The target is the Activator of Hsp90 ATPase homologue 1/2-like C-terminal domain-containing protein from Leptospira.

Target sequence: MNTANQMNHHLSLSLTKTIRSNQERIWEILTTPKYIKEYLYGSEAISEWKEGSSLVFKGVWEGTPYNEKGNILSFQPPHTFKYSYFSAFFGLPDRPENYSIIENKLTFADGLVTIHLTQTGFTTEERRDHSIESWNQCLDIIKGIAEKLD

Starting minibinder: MEPFKLSEEELKAIAKKVREEIKKNPEKANQAQAAVLAKEISPEFAKEFEKHAGPGMEPVIKNRPLFKFLRFVFNPDQ

Predicted complex (target, then binder):
Amino acid sequence: MNTANQMNHHLSLSLTKTIRSNQERIWEILTTPKYIKEYLYGSEAISEWKEGSSLVFKGVWEGTPYNEKGNILSFQPPHTFKYSYFSAFFGLPDRPENYSIIENKLTFADGLVTIHLTQTGFTTEERRDHSIESWNQCLDIIKGIAEKLD
Amino acid sequence: MEPFKLSEEELKAIAKKVREEIKKNPEKANQAQAAVLAKEISPEFAKEFEKHAGPGMEPVIKNRPLFKFLRFVFNPDQ
Repeated sequence: MNTANQMNHHLSLSLTKTIRSNQERIWEILTTPKYIKEYLYGSEAISEWKEGSSLVFKGVWEGTPYNEKGNILSFQPPHTFKYSYFSAFFGLPDRPENYSIIENKLTFADGLVTIHLTQTGFTTEERRDHSIESWNQCLDIIKGIAEKLD
Repeated sequence: MEPFKLSEEELKAIAKKVREEIKKNPEKANQAQAAVLAKEISPEFAKEFEKHAGPGMEPVIKNRPLFKFLRFVFNPDQ
């Protein structure tokens, strides 16, 4: 089987999650570091939370720091949060063409917020499929946080 | 999911070669470049990396051997 040696920007995922809540509540959960830590596997998010600023997700495992990083591409409260994203676990050098792009868009109708999540850029279809599972778990956690805060 | 097939000893040996390459090319002293070098050095590592590497923020259990590898490269006395 071929080893993945490049980012494939035509590979993508698209997911939705519908939550009885309001846009401001879901926006708070998506963009507040304490909630991010809950839904993104303990990651500490560090950013100035504005378009053009860096966005870093940090952690430490058995004394080894790791970080994943990118830049906020769009930040329009309470409906659009888009960022570029890079990880050493992509197995690619840290170059602009090797960044993935993640976008959350929120819509509201009839007491329901819908999170529209897309990610573009994966090295393989298998990694894209794993990310679908992981994002669905994240979205379930976000829904649970929202329901407890109501 | 299949078990990770490289032993700690094999990972340490690869990490030693990666450290030697970083000494020659200090600009490669980062986690992403260390992973790239290891894949170039060892086809077996490249296979296991692709089987076991998640999208970066997945549960740590799947990535434990890869974090051990990174520790062996950057903190070898630990």

All structures and binding outcomes here are computational predictions, and none has been measured.

## Design 1: Positions 31 and 46

We begin with the starting binder as our reference and change Q to W at position 31 and A to K at position 46. Q31, in helix 2, hydrogen-bonds to the backbone of target P65, while A46 has no steady contact. Predicted binding is far weaker, and no reliable bound arrangement emerges. Tryptophan may be too bulky here, but we cannot separate the two replacements.

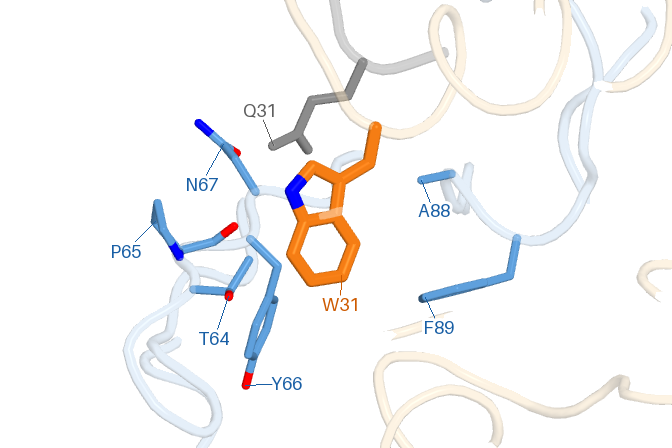
Q to W at position 31 near target P65 and Y66, with the old side chain gray, the new one orange and target residues blue. These views use one predicted model apiece and draw its polar contacts as dashes; only those that persist from model to model count as bonds in the text.

## Design 2: Positions 54 and 60

Next come G to H at position 54 and V to P at position 60. The binder's G54 grazes target F89 and R127, and its V60 rests against target W61. This design scores above the reference and takes its place. H54 brushes target F89 and H130, P60 reaches both W61 and Y66, and binder P55 settles against target F89 and F90. Proline may steady the start of helix 4, though either replacement could be responsible.

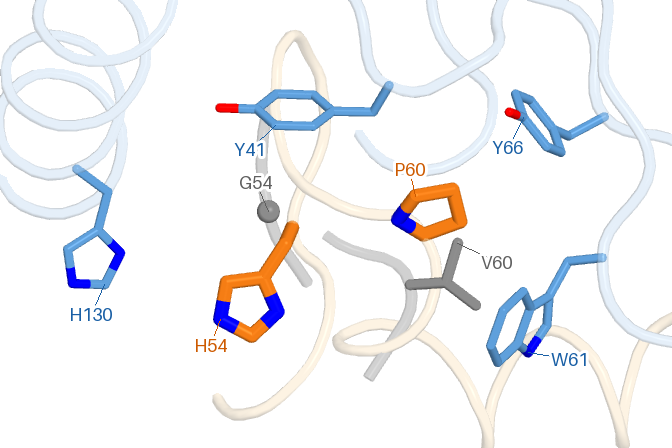
V to P at position 60 and G to H at position 54, with target W61, Y66 and H130.

## Design 3: Position 31

Now take Q to M at position 31, where glutamine hydrogen-bonds to the backbone of target P65. The replacement is expected to hurt. Methionine lies against target Y66, but that packing apparently does not repay the lost hydrogen bond.

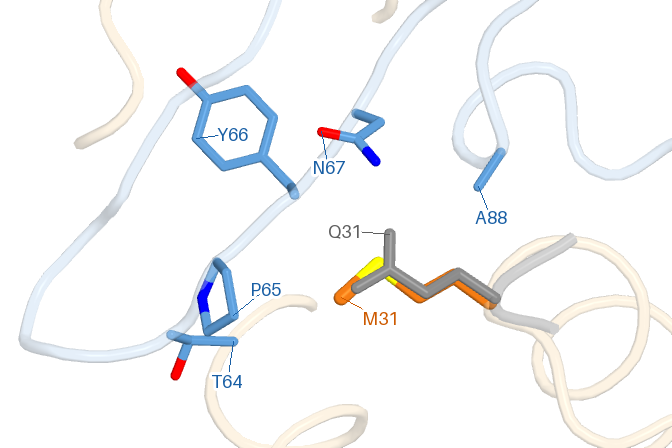
Q to M at position 31, beside target P65 and Y66.

## Design 4: Positions 53 and 67

Here we pair A to E at position 53 with F to N at position 67. A53 skims target F89 and R127, while F67 nestles among target W61, T64, Y66 and F89. The result is a much poorer predicted binder, with no dependable placement. Removing a ring from that aromatic cluster is a plausible cause, although the new charge may contribute.

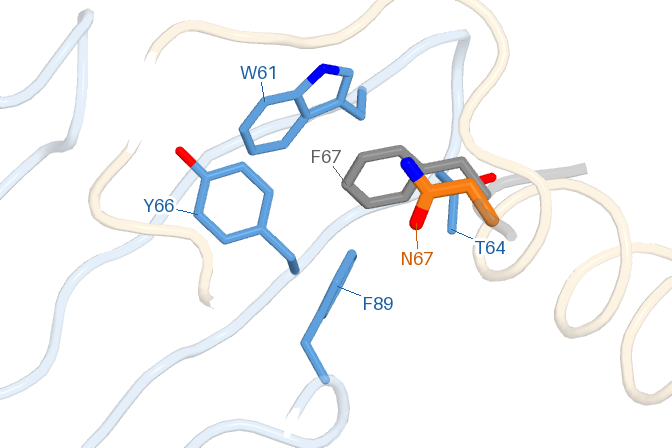
F to N at position 67, among target W61, T64, Y66 and F89.

## Design 5: Positions 56 and 61

Consider G to D at position 56 with I to L at position 61. The glycine's backbone hydrogen-bonds to target E68 and Y85, and the isoleucine leans on target W61. This scores far below the reference. The binder shifts, and neither new residue holds a steady contact. Aspartate may crowd the loop and repel target E68, but its effect is not isolated.

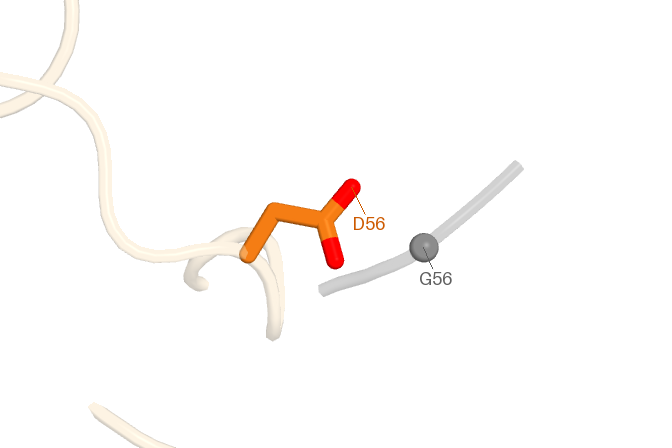
G to D at position 56, with the old binder overlaid on the new pose and no target residue close enough to draw.

## Design 6: Position 49

In helix 3, we change F to Q at position 49, whose ring lies across target F89, F90 and G91. Predicted binding becomes much weaker, and the binder finds no convincing position. A polar amide probably cannot stand in for a ring on this hydrophobic patch.

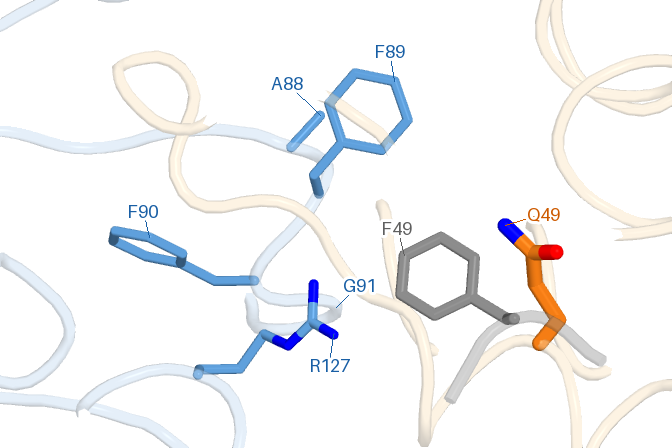
F to Q at position 49, facing target F89, F90 and G91.

## Design 7: Positions 53 and 60

This design combines A to Y at position 53 and P to W at position 60. A53 lightly touches target F89 and R127, and P60 sits against target W61 and Y66. Together they are expected to hurt badly, leaving no trustworthy complex to inspect. Perhaps one or both rings are too large for these sites.

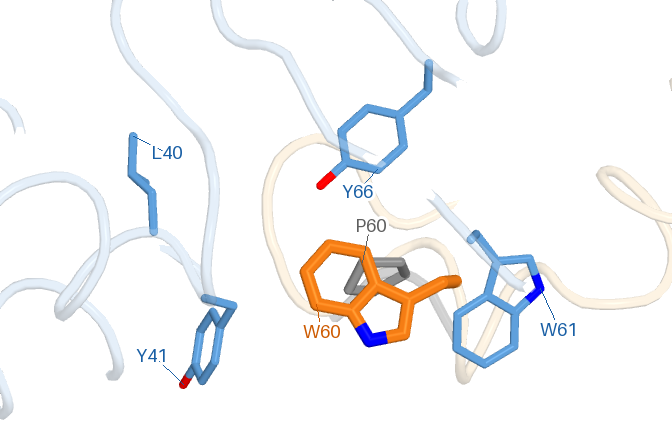
P to W at position 60, near target Y41, W61 and Y66.

## Design 8: Position 61

What about I to E at position 61, where the binder's isoleucine meets the target's W61? Predicted binding is stronger, so this becomes the reference. Glutamate keeps that contact, while binder E58 gains packing with target H130 and binder M57 loses target L40. The contacts offer no clear explanation, though a charged tip may suit a partly exposed site near the start of a helix.

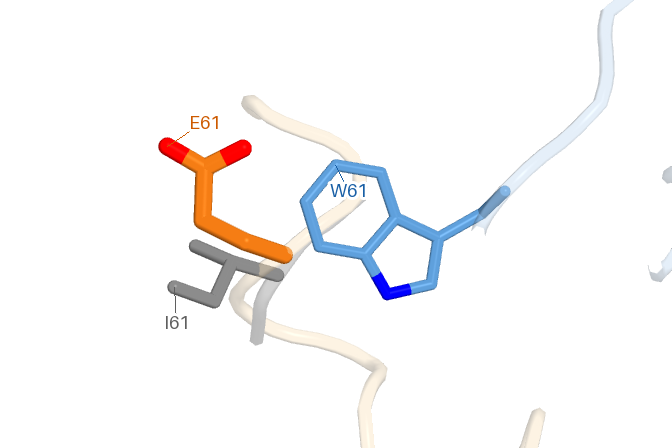
I to E at position 61, next to target W61.

## Design 9: Position 64

Further along helix 4, we try R to Y at position 64. In the reference, this arginine forms a salt bridge with target E62. The design scores far lower, and its placement is uncertain. Neutral tyrosine cannot preserve the charge pairing, which likely accounts for some of the loss.

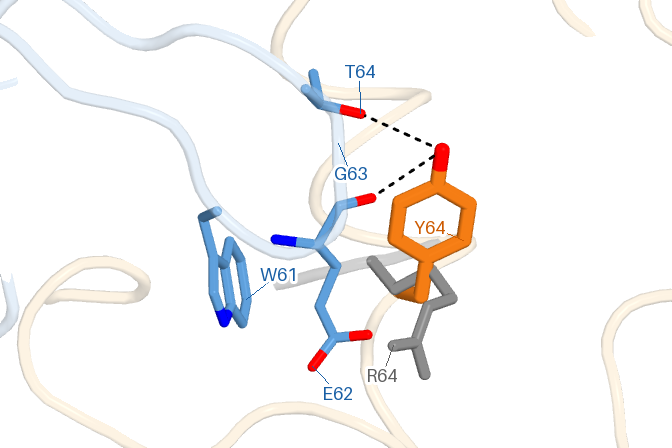
R to Y at position 64, near target W61 and E62.

## Design 10: Positions 36 and 60

Now we change V to S at position 36 and P to M at position 60. The valine contacts target L92 and P93, and the proline contacts target W61 and Y66. We get a far poorer predicted binder. Methionine keeps proline's partners, but serine only grazes target G91 and P93. Lost hydrophobic packing, a looser start to helix 4, or both could explain it.

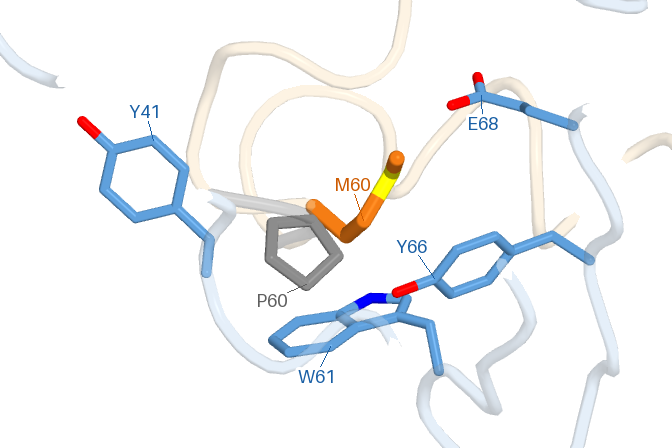
P to M at position 60, beside target W61 and Y66.

## Design 11: Positions 49 and 57

Take F to Y at position 49 with M to L at position 57. F49 covers target F89, F90 and G91, and M57 touches target W135. Predicted binding is much weaker. Tyrosine hydrogen-bonds to the backbone of target A88 but loses F90, while leucine reaches target L40, F57, Y85 and W135. Despite the added contacts, the hydroxyl or the branched side chain may fit awkwardly.

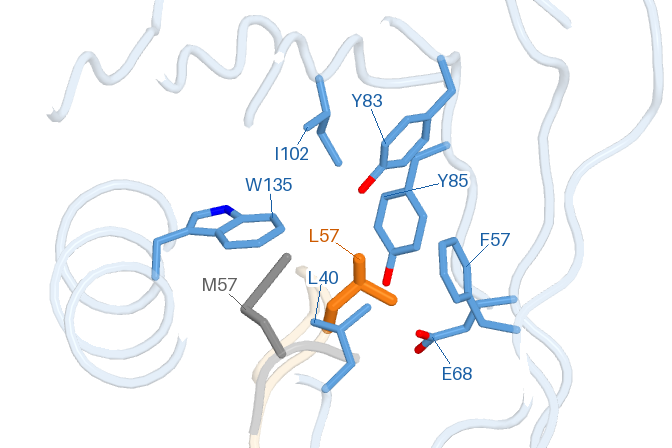
M to L at position 57, among target L40, F57, Y85 and W135.

## Design 12: Position 55

In the binder's loop, we make P to N at position 55, where proline rests on target F89 and F90. This scores below the reference. Asparagine hydrogen-bonds to target T123 and meets F90, F122 and R127, but binder G56 and E58 lose their hydrogen bonds to target E68 and H130. Proline's rigidity may be what keeps those neighbors aligned.

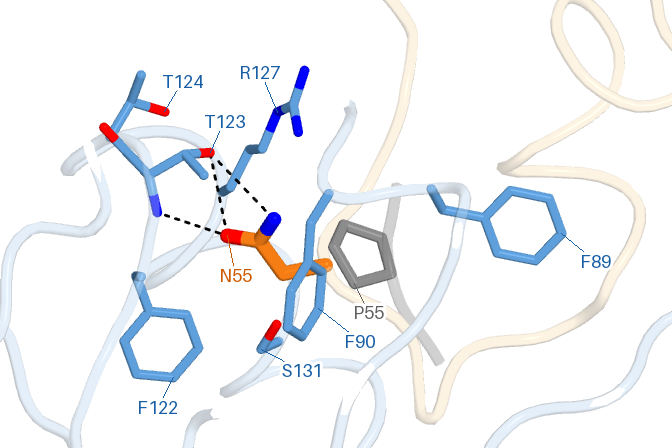
P to N at position 55 near target F90, T123 and R127, with the old binder overlaid on the new pose.

## Design 13: Position 33

Back in helix 2, we try Q to D at position 33, which only brushes target P93. Predicted binding is about the same, and we keep the reference. Aspartate makes the same glancing contact, suggesting that this side chain contributes little.

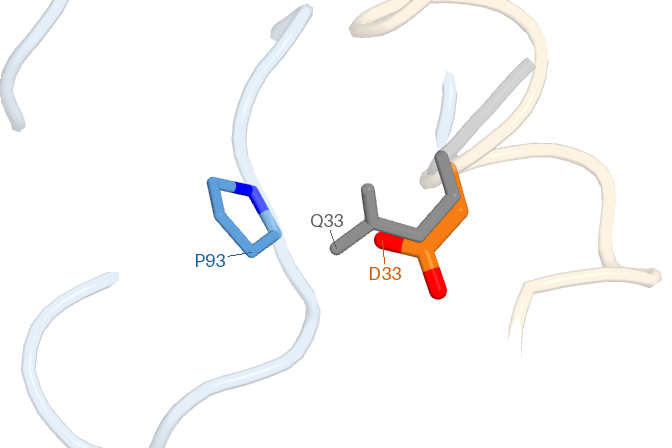
Q to D at position 33, near target P93.

## Design 14: Position 50

Next is E to P at position 50, where glutamate forms a salt bridge with target R127. The replacement is expected to hurt severely, and no well-defined complex appears. Proline removes the charge and probably distorts helix 3 beside binder F49 as well.

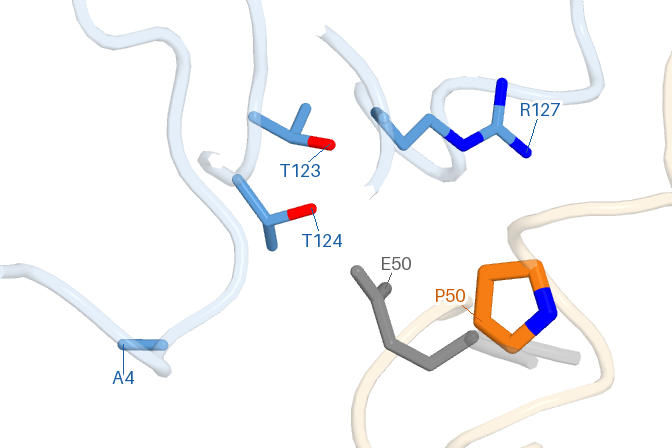
E to P at position 50, near target A4 and R127.

## Design 15: Positions 36 and 67

We now combine V to M at position 36 with F to G at position 67. V36 lies against target L92 and P93, and F67 against target W61, T64, Y66 and F89. The pair scores far below the reference. Methionine retains valine's partners, whereas glycine offers only a backbone hydrogen bond to target T64. That points toward the missing ring, without proving it responsible.

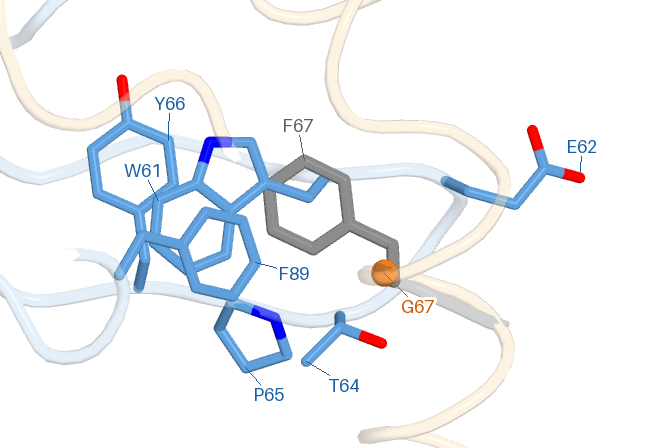
F to G at position 67, with target W61, T64, Y66 and F89.

## Design 16: Positions 31 and 49

Here Q to M at position 31 returns, alongside F to A at position 49. Q31 bonds to the backbone of target P65, and F49 spans target F89 through G91. Predicted binding is far weaker, with no settled arrangement. Methionine alone costs less in an earlier reference, so losing the ring probably adds to the damage.

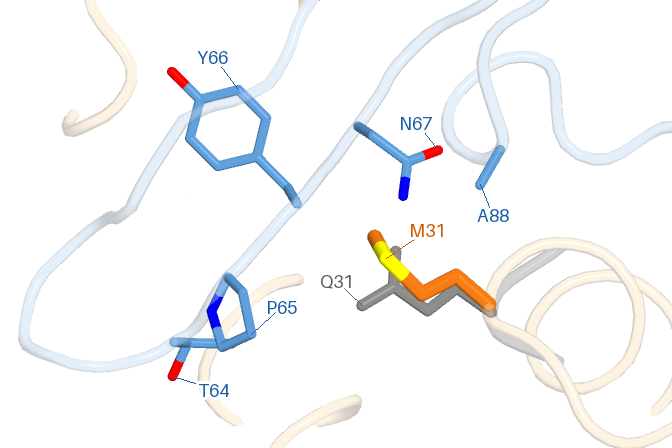
Q to M at position 31, near target P65, Y66 and N67.

## Design 17: Positions 32 and 59

Consider A to Q at position 32 and P to K at position 59. The alanine tucks against target F86 and A88, and the proline against target Y41. This is a much poorer predicted binder. Both keep their partners, with glutamine adding target P93 and lysine hydrogen-bonding to target Q137. However, binder P55 leaves target F89 and F90, and binder G56 loses target Y85. Extra bulk or lost rigidity may have displaced the loop.

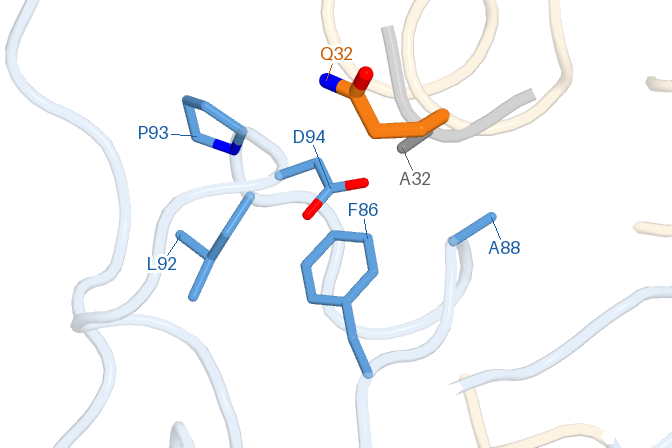
A to Q at position 32, facing target F86, A88 and P93.

## Design 18: Positions 59 and 64

We pair P to L at position 59 with R to Y at position 64. P59 touches target Y41, and R64 pairs with target E62. The combination is expected to hurt greatly, and the binder cannot be placed reliably. The tyrosine replacement causes a large loss by itself, so we learn little about leucine.

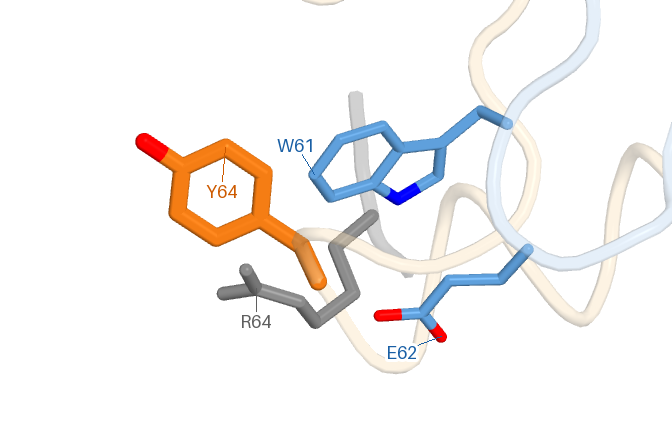
R to Y at position 64 near target W61 and E62, with the variant overlaid on the reference's pose.

## What this target wants

The best overall is design 8, a far better predicted binder than the start, with a confidently modelled interface. It carries G to H at position 54, V to P at position 60 and I to E at position 61.

Final sequence: MEPFKLSEEELKAIAKKVREEIKKNPEKANQAQAAVLAKEISPEFAKEFEKHAHPGMEPPEKNRPLFKFLRFVFNPDQ

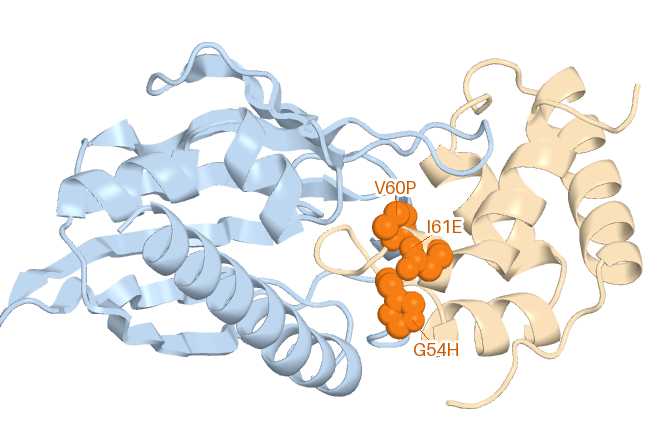
The whole final complex, with the target pale blue, the binder pale orange and side chains that differ from the start as orange spheres.

The predictions favor a binder that covers the target's aromatic surface: phenylalanine at position 49 against target F89 and F90, and phenylalanine at 67 among target W61, Y66 and F89. Compact nonpolar residues at binder positions 32 and 36 appear to suit the patch from target F86 to P93. Of these positions, only 49 is tested alone.

Between helices 3 and 4, they favor a precisely shaped loop. The best design has prolines at 55, 59 and 60, glycine at 56 for close backbone hydrogen bonds, methionine at 57 against target W135, and H54 and E58 meeting target H130. Around this core, they favor polar side chains: binder Q31 for the backbone of target P65, E50 and R64 opposite target R127 and E62, and glutamate over isoleucine at 61.

They argue against removing the rings, breaking the salt bridges, putting proline into helix 3, or loading the loop with bulky residues. New contacts alone are no guarantee of stronger predicted binding, especially when the loop gives up existing ones.